# Mutating a nanobody against a tail assembly chaperone

The target is a tail assembly chaperone from Pseudomonadota.

Target sequence: MFQIAGQSDQIKYPVKVQFTEESGKTATKTFTAHFPRLPQSEIDDLVSRAKPADSANPLGVDDRLTDDELARKILIGWDDVTDDQGQPVEFSPAMRDKLLDIHPVRPSVIAAWFEQITGGKRKN

Starting nanobody, numbered sequentially along the chain: DVQLQESGGGSVQAGGSLTLSCTASGLVSGIIFMGWYRQAPGKERELIATITITGTTYYKDSVQGRFIITRDNTGDNTKSTVTLQMNRLKPEDTAVYYCNTYDYYNSRDTWGQGTRVTVSS

The two are predicted to dock like this:
């Protein structure tokens, strides 16, 4: 049975970040992203605009979002992010921008959001 | 990395049909669209159809109503598969058909190797 009301404004979803260590092996670190609960029409708009400018432009969309712009729109909070002392790092726009600048966090956040909007049916 | 594999090309008489498939493998969670291009001999490569992760489609006017792009929503979530059903084929549709997406992890377009379609009059 589908209930229309009472949904949270935010969706918590795991982000798996894979790093290449100096040995050449991969390590996975996970945090919980807070994503906005968006109307379907806004999801469709973001998806259509998320195509990078140097893609073959298959949709012909003029108002494109860069990866950075998309990531900043969808990452609105987090849990399980700590500093080097093990203390929680509180979400802020400044800390968001710093976290997203650590490769490959930005593409990992974007991939997690795409997974979330499709109902989590895809593997990474 | 994302890898794309096309299949389904071949030869057909005018008026016939073919179905092309493109399977993306590797890091497929970041694929927001998959598209089909074609390149006839001596011509520039042209976009003919796309479909987004939410099901929005685009078709070039010359194939609108004859070609149908769909995304496979069944079972196996280790791959992402898109098909191009090509109906009422014309000799002008003769080309190499390429699958394309954007790889967000490497910030580049990814292309398949191409599959040849020949339509004889």
């Amino acid at each position: 049975m589908f209930q229309i009301a009472g949904q949270s404004d935010q969706i918590k979803y795991p982000v798996k970040v894979q790093f290449t260590e100096e040995s050449g092996k991969t390590a996975t670190k996970t945090f919980t992203a807070h994503f906005p609960r968006l109307p379907q029409s806004e999801i469709d708009d973001l998806v259509s605009r998320a195509k990078p400018a140097d893609s073959a432009n298959p949709l012909g969309v003029d108002d494109r979002l860069t990866d950075d712009e998309l990531a900043r729109k969808i990452l609105i909070g987090w849990d399980d992010v700590t500093d080097d002392q093990g203390q929680p790092v509180e979400f802020s726009p400044a800390m968001r921008d710093k976290l997203l600048d650590i490769h490959p966090v930005r593409p990992s956040v974007i991939a997690a959001w795409f997974e979330q909007i499709t109902g989590g049916k895809r593997k990474n | 990395d994302v890898q794309l594999q096309e299949s389904g090309g071949g030869s057909v008489q005018a008026g016939g049909s073919l179905t092309l498939s493109c399977t993306a493998s590797g890091l497929v969670s970041g694929i927001i669209f998959m598209g089909w291009y074609r390149q006839a001999p001596g011509k520039e490569r042209e976009l003919i159809a796309t479909i987004t992760i939410t099901g929005t489609t685009y078709y070039k006017d010359s194939v609108q109503g004859r070609f149908i792009i769909t995304r496979d929503n069944t079972g196996d979530n280790t791959k992402s598969t898109v098909t191009l059903q090509m109906n009422r084929l014309k000799p002008e549709d003769t080309a190499v058909y390429y699958c394309n997406t954007y790889d967000y992890y490497n910030s580049r377009d990814t292309w398949g190797q191409g599959t040849r379609v020949t339509v004889s009059s």

Every structure here, and every verdict on whether a mutation helps, hurts or leaves binding alone, is computed rather than measured.

## Round 1: What do Y104R and Y105T do to CDR3?

The binder's Y104 hydrogen-bonds to the backbone of target A50 and lies against target P52, D67 and F114, while its neighbor Y105 touches target P107. With both replaced, predicted binding is weaker, and the starting design stays.

The model cannot place the variant reliably. Losing both rings probably removes useful nonpolar contact, though the pair cannot show which loss matters more.

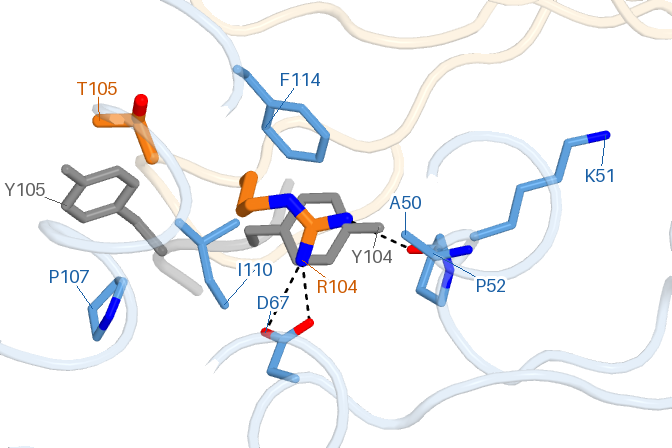
Y104R and Y105T near target A50, P52, P107 and F114, with old side chains gray, new ones orange and target residues blue. Each close-up shows one of several predicted models, with close polar atoms joined by dashes; some don't hold up in repeat predictions, and the text doesn't count them.

## Round 2: How does I53V compare?

In CDR2, the binder's I53 rests against target V47 and T118. Trimming it to valine is predicted to be neutral, and the mutation is not carried forward.

Valine reaches the same partners, although binder T50 loses touch with target P58. Isoleucine's extra carbon seems to contribute little.

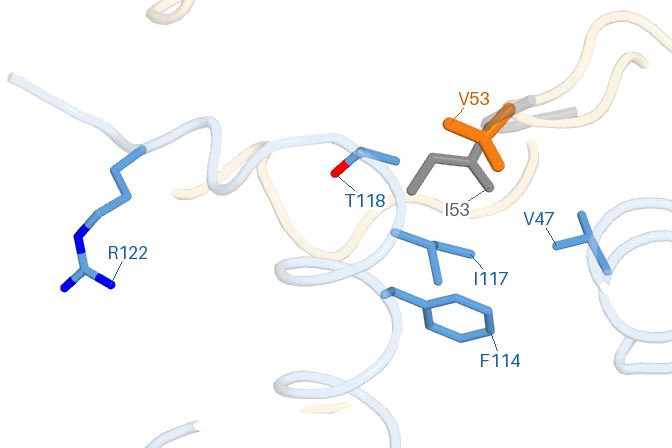
I53V beside target V47, F114, I117 and T118.

## Round 3: What comes of pairing T50H with T54I?

Binder T50 touches target P58, and binder T54 hydrogen-bonds to target D44 while leaning on target V47. The pair is disfavored by the calculation and dropped.

No dependable complex emerges. Isoleucine has no hydroxyl to offer the target's aspartate, a plausible cost, but the bulkier histidine could also be responsible.

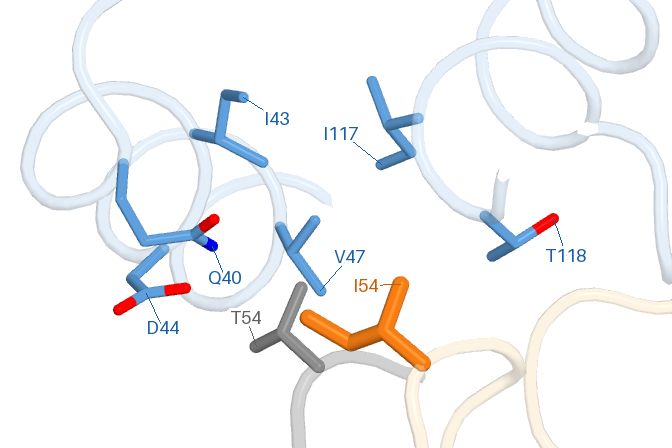
T54I near target I43, D44 and V47.

## Round 4: What happens with Y104E alone?

Glutamate replaces the binder tyrosine that meets target A50, P52, D67 and F114. This mutation is predicted to be deleterious, so tyrosine stays.

The binding geometry becomes uncertain. A negative charge probably fits poorly among nonpolar side chains and beside the target's acidic D67.

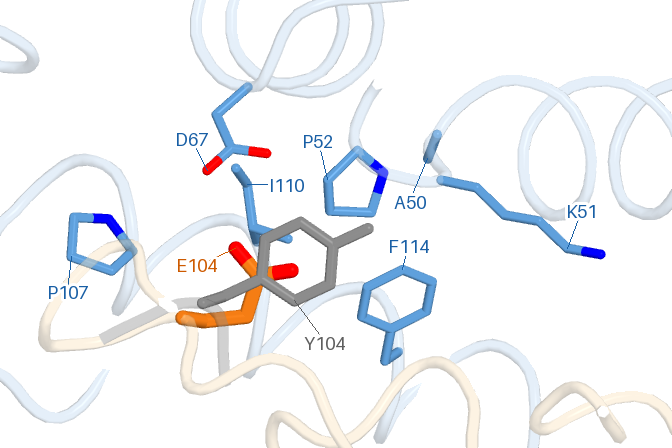
Y104E with target A50, P52, D67 and F114.

## Round 5: How do I53L, T54V and Y102G fare together?

Binder I53 contacts target V47 and T118, binder T54 contacts target D44 and V47, and binder Y102 covers target P52 and S55. The triple mutant underperforms in silico and is set aside.

It has no trustworthy placement. Valine gives up a hydrogen-bonding group and glycine an entire ring, so either could explain the result, and the leucine cannot be judged separately.

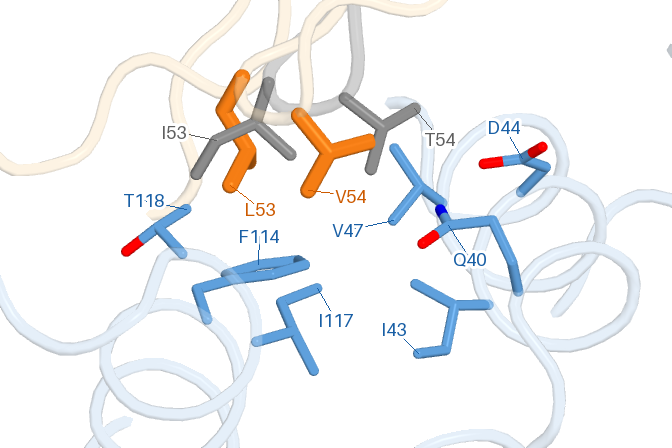
I53L and T54V near target D44, V47 and T118.

## Round 6: What if I32L accompanies Y104E?

In CDR1, binder I32 touches target A50 and F114, both of which also meet binder Y104. Predicted binding is weaker than for the starting design, and neither mutation is kept.

Again the model finds no convincing arrangement. Y104E does this by itself, so we learn only that I32L fails to rescue it.

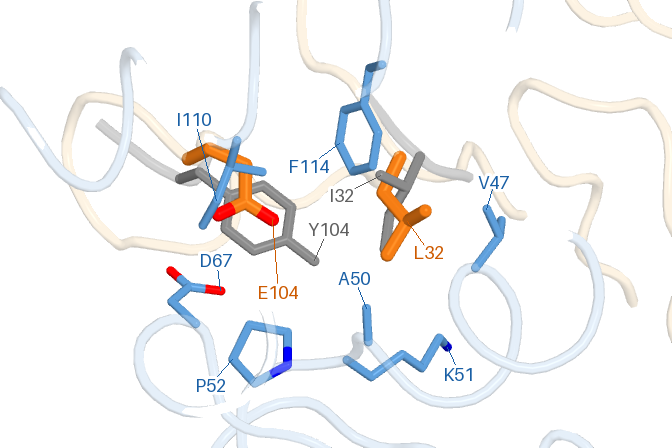
Y104E and I32L around target A50, P52, D67 and F114.

## Round 7: What is the effect of Y102W with Y105F?

Binder Y102 lies over target P52 and S55, and binder Y105 reaches target P107. Predicted binding is much stronger, making this the best design so far, with both mutations carried forward.

The nanobody shifts. Its W102 meets target A50, K51 and P52, while its F105 nestles among target P107, I110, A111 and F114. Binder F33 and T50 pick up target L59, and binder Y104 trades its hydrogen bond to target A50 for close packing. Shedding a hydroxyl may let ring 105 settle into this nonpolar helical surface, but the tryptophan could share the credit.

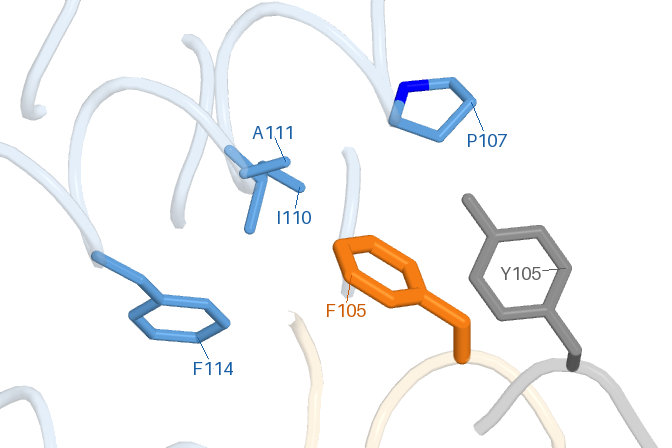
Y105F among target P107, I110, A111 and F114, with the old binder laid onto the new pose.

## Round 8: What does a hydroxyl do in F33Y?

Binder F33 now sits against target K51, N57 and L59. Changing it to tyrosine is predicted to be damaging, and phenylalanine stays.

The binder moves, its Y33 holds no lasting contact with the target, and its W102 leaves target A50. The hydroxyl may be hard to accommodate without disturbing nearby contacts.

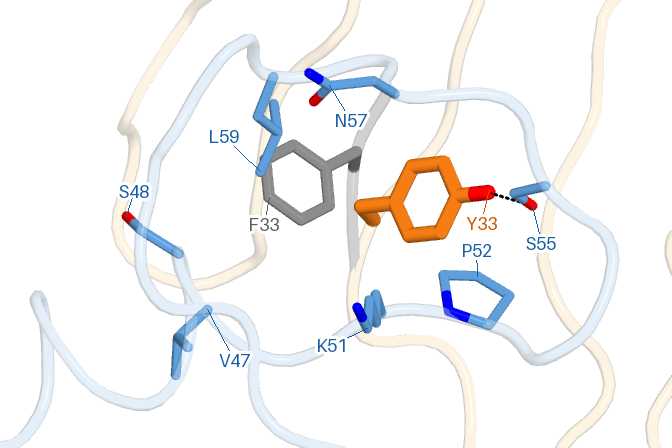
F33Y near target K51, N57 and L59.

## Round 9: Where do T50S and Y58N lead?

Binder T50 touches target L59, and binder Y58 lies against target P58 and L59. The calculation strongly disfavors the pair, which is discarded.

The complex cannot be modelled with confidence. Both replacements are smaller and more polar, so they probably cover this proline and leucine less well.

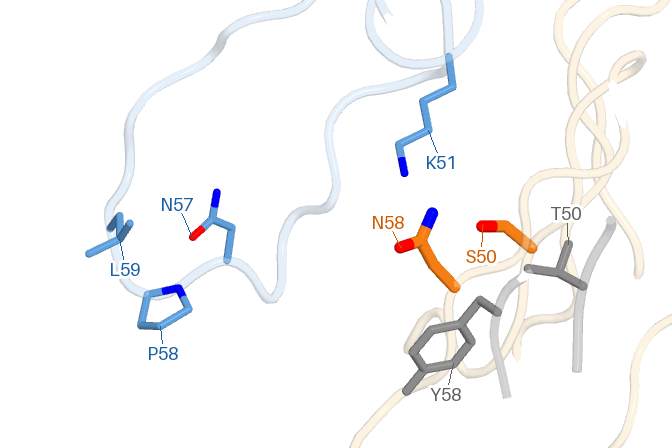
Y58N and T50S beside target N57, P58 and L59.

## Round 10: How do S29D, F33L and T50S combine?

Binder S29 only grazes target F114, binder F33 contacts target K51, N57 and L59, and binder T50 also meets L59. Together the mutations are predicted to be deleterious, and none is retained.

The binder's D29 brushes target A111 and F114, its L33 keeps only target K51, and its S50 hydrogen-bonds to target N57. That bond may not repay the lost cover over target L59, though the added charge could also matter.

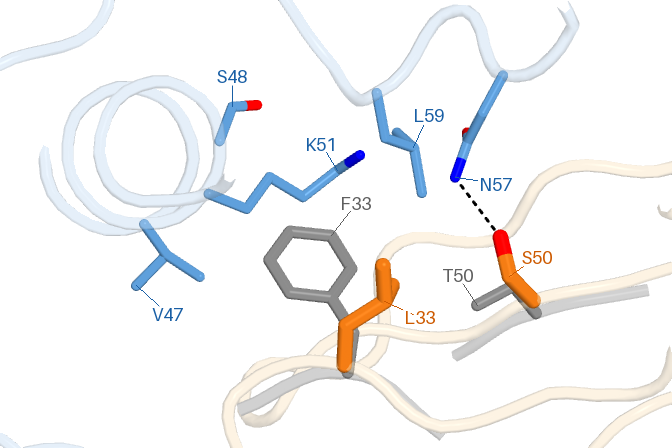
F33L and T50S near target K51, N57 and L59.

## Round 11: What does a larger ring do in F105W?

Binder F105 occupies the patch formed by target P107, I110, A111 and F114. With tryptophan there, predicted binding is much weaker, so F105 remains.

No reliable binding mode is found. The double ring is probably too large or the wrong shape for this patch.

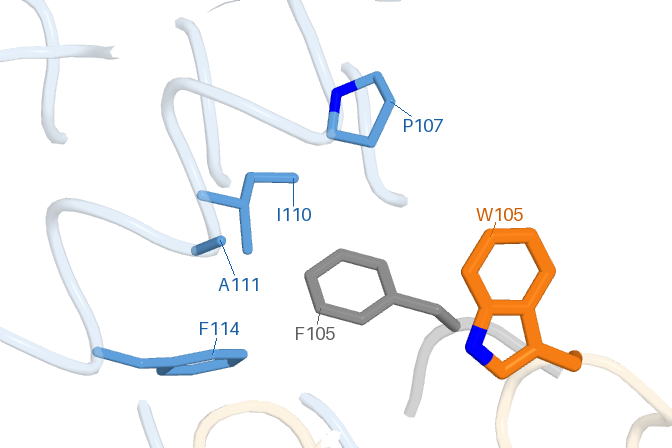
F105W by target P107, I110, A111 and F114, with the variant laid onto the earlier design's pose.

## Round 12: What follows from T52M and D109F?

Binder T52 touches target V47, while binder D109 has no persistent partner on the target. This variant underperforms badly in silico and goes no further.

The binder's M52 reaches target V47, K51 and L59, and its F109 finds target P52 and D54. But the nanobody shifts, breaking the hydrogen bond from its T54 to target D44 and parting its F33 from target L59 and its W102 from target A50. The new contacts apparently displace more valuable ones.

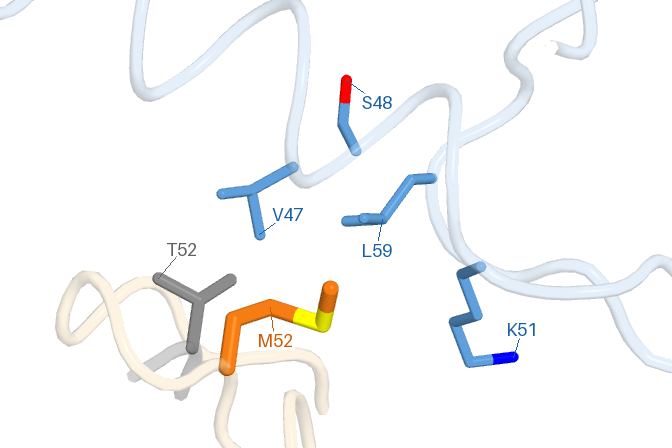
T52M among target V47, S48, K51 and L59.

## Round 13: What changes with T50W and T56R?

Binder T50 rests on target L59, and binder T56 just skims target D44 and L59. The pair is predicted to be tolerated, with no clear gain, so the round 7 design stands.

The binder's W50 contacts target N57 and L59, while its R56 lies against target D44 and hydrogen-bonds to target S48. There is evidently room for bulk, but the cost of immobilizing larger side chains may cancel the benefit.

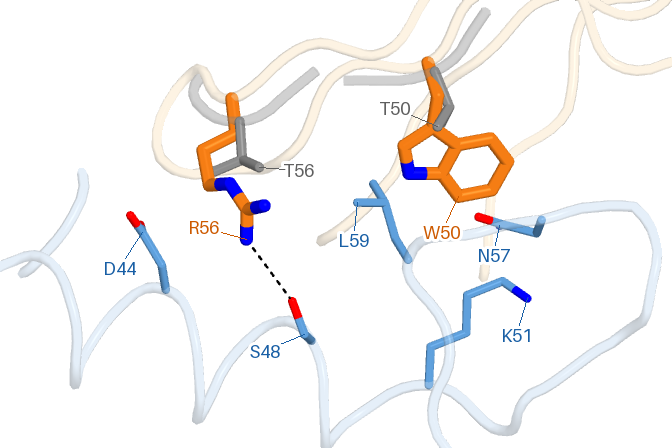
T50W and T56R near target D44, S48, N57 and L59.

## Round 14: Does M34E make a difference?

Binder M34, in CDR1, makes no consistent contact with the target. Glutamate here is predicted to be beneficial, and M34E joins the best design so far.

Binder E34 has no stable target contact either. However, the backbones of binder V28 and I31 now hydrogen-bond to target R122, which also comes close to the like-charged binder R71. The effect looks indirect: the negative charge may help draw in the target's basic tail, or CDR1 may rearrange.

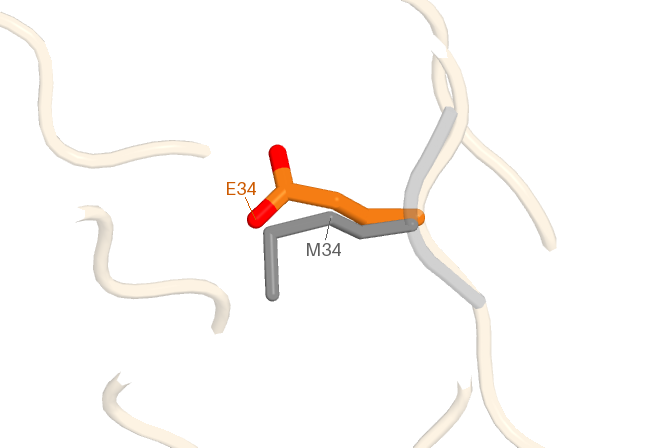
M34E, with no target residue close enough to be drawn.

## Round 15: How does F33Y behave alongside I32V?

In the current design, binder I32 touches target F114 and binder F33 touches target K51. The double mutation is predicted to be severely damaging and is left behind.

The binder's V32 keeps target F114, and its Y33 contacts target K51, N57 and L59, hydrogen-bonding to N57. Meanwhile, binder T50 loses its own bond to that asparagine, and binder Y37 lets go of target A56. As in round 8, tyrosine may unsettle its neighbors, though valine's share is unknown.

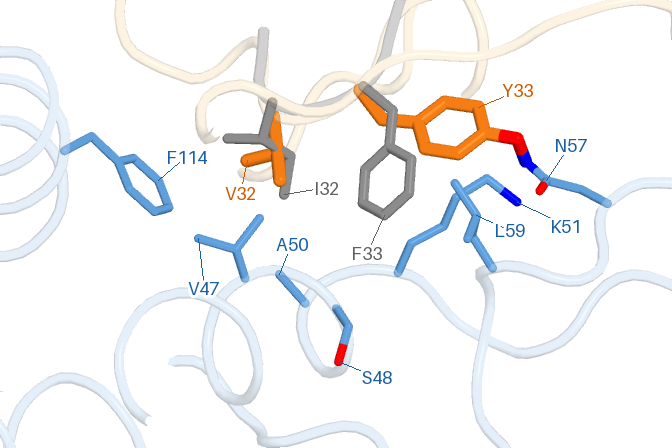
F33Y and I32V near target K51, N57, L59 and F114.

## Round 16: What about leucine, in F105L?

The ring of binder F105 spans target P107, I110, A111 and F114. Predicted binding is far weaker with leucine, and the ring is kept.

Binder L105 reaches only target I110 and A111, and a backbone hydrogen bond between binder N77 and target K123 disappears. With tryptophan also disfavored, this site seems to need phenylalanine's size and shape as well as its hydrophobicity.

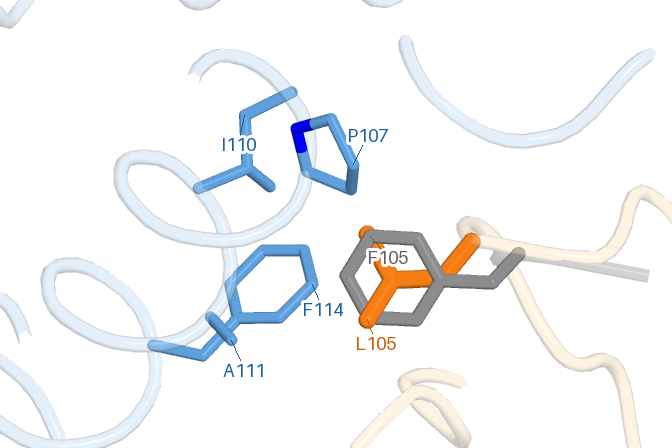
F105L against target P107, I110, A111 and F114.

## Round 17: What do S29L, I53L and S107G add up to?

Binder S29 hydrogen-bonds to target N124, binder I53 touches target V47, F114, I117 and T118, and binder S107 has no regular target contact. The combination outperforms the best design so far in silico, and all three mutations are adopted.

Binder L29 tucks between the target's helix (A111, F114, E115) and tail (R122, K123, N124), bonding to N124 through its backbone. Binder L53 exchanges target V47 for R122, while G107 stays clear of the target. Binder E34 now forms a salt bridge with target R122, and binder V28 gains contacts with target R122 and N124. A better-seated tail is a likely explanation, although no mutation is tested alone.

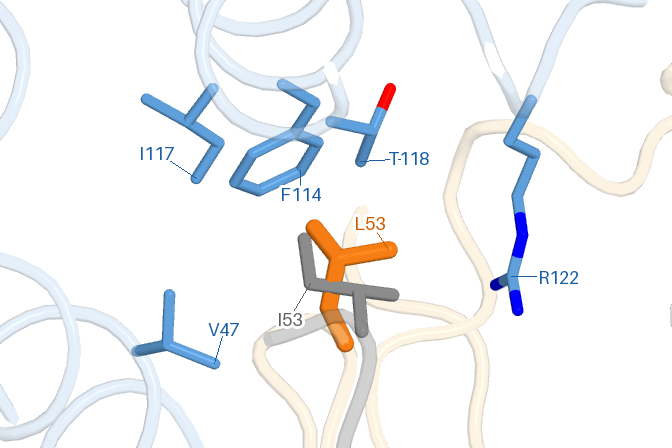
I53L among target V47, F114, I117, T118 and R122.

## Round 18: What does I31W do in CDR1?

Binder I31 hydrogen-bonds to target R122 through its backbone. Tryptophan is heavily disfavored by the calculation, so isoleucine stays.

The backbone bond survives, but binder L27 loses target N124, and binder V28 loses its packing against target R122 and its bond to N124. The bulky ring probably distorts the loop that holds the tail.

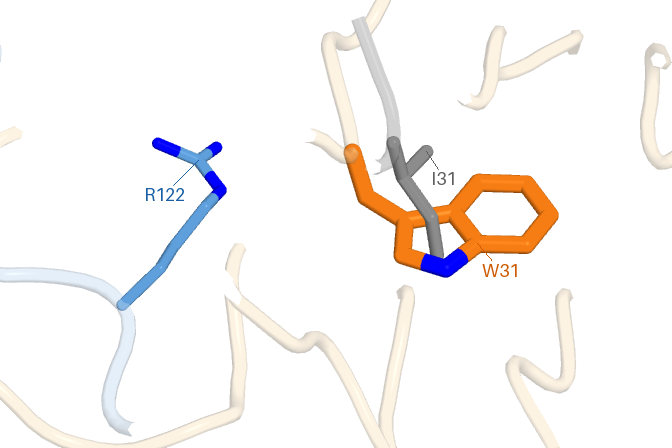
I31W beside target R122.

## The resulting design

The best design overall comes from round 17 and carries S29L, M34E, I53L, Y102W, Y105F and S107G. Its predicted binding is much stronger than the starting nanobody's, and its interface is modelled with confidence.

Final sequence: DVQLQESGGGSVQAGGSLTLSCTASGLVLGIIFEGWYRQAPGKERELIATITLTGTTYYKDSVQGRFIITRDNTGDNTKSTVTLQMNRLKPEDTAVYYCNTWDYFNGRDTWGQGTRVTVSS

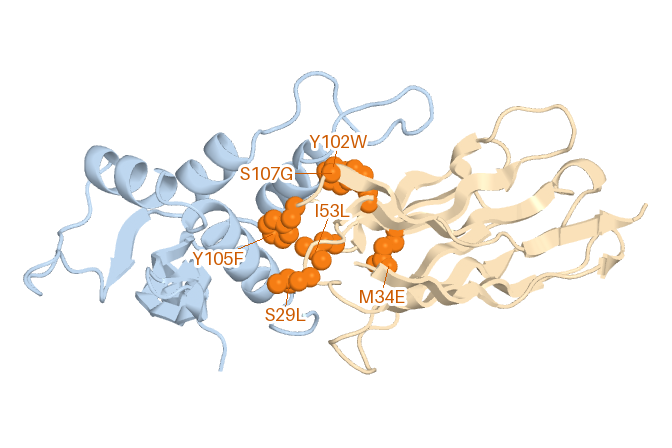
The final complex, with the target pale blue, the binder pale orange and side chains that differ from the start as orange spheres.

## What this target wants from a binder

The predictions favor an aromatic CDR3. Binder F105 suits the nonpolar patch at target P107, I110, A111 and F114, with Y104 beside it and W102 over target K51 and P52.

They also favor a CDR1 that holds the target's basic tail, using backbone hydrogen bonds, a leucine at 29 and a glutamate at 34 to pair with target R122. Elsewhere, the preferred design keeps binder F33 and Y58 against target L59, an aliphatic side chain at 53, and the hydroxyl of binder T54 for target D44, though much of that evidence comes from combined mutations.

The calculations argue against charge at binder position 104, leucine or tryptophan at 105, tyrosine at 33 and tryptophan at 31. Extra contacts appear to be a poor trade when they pull established ones apart.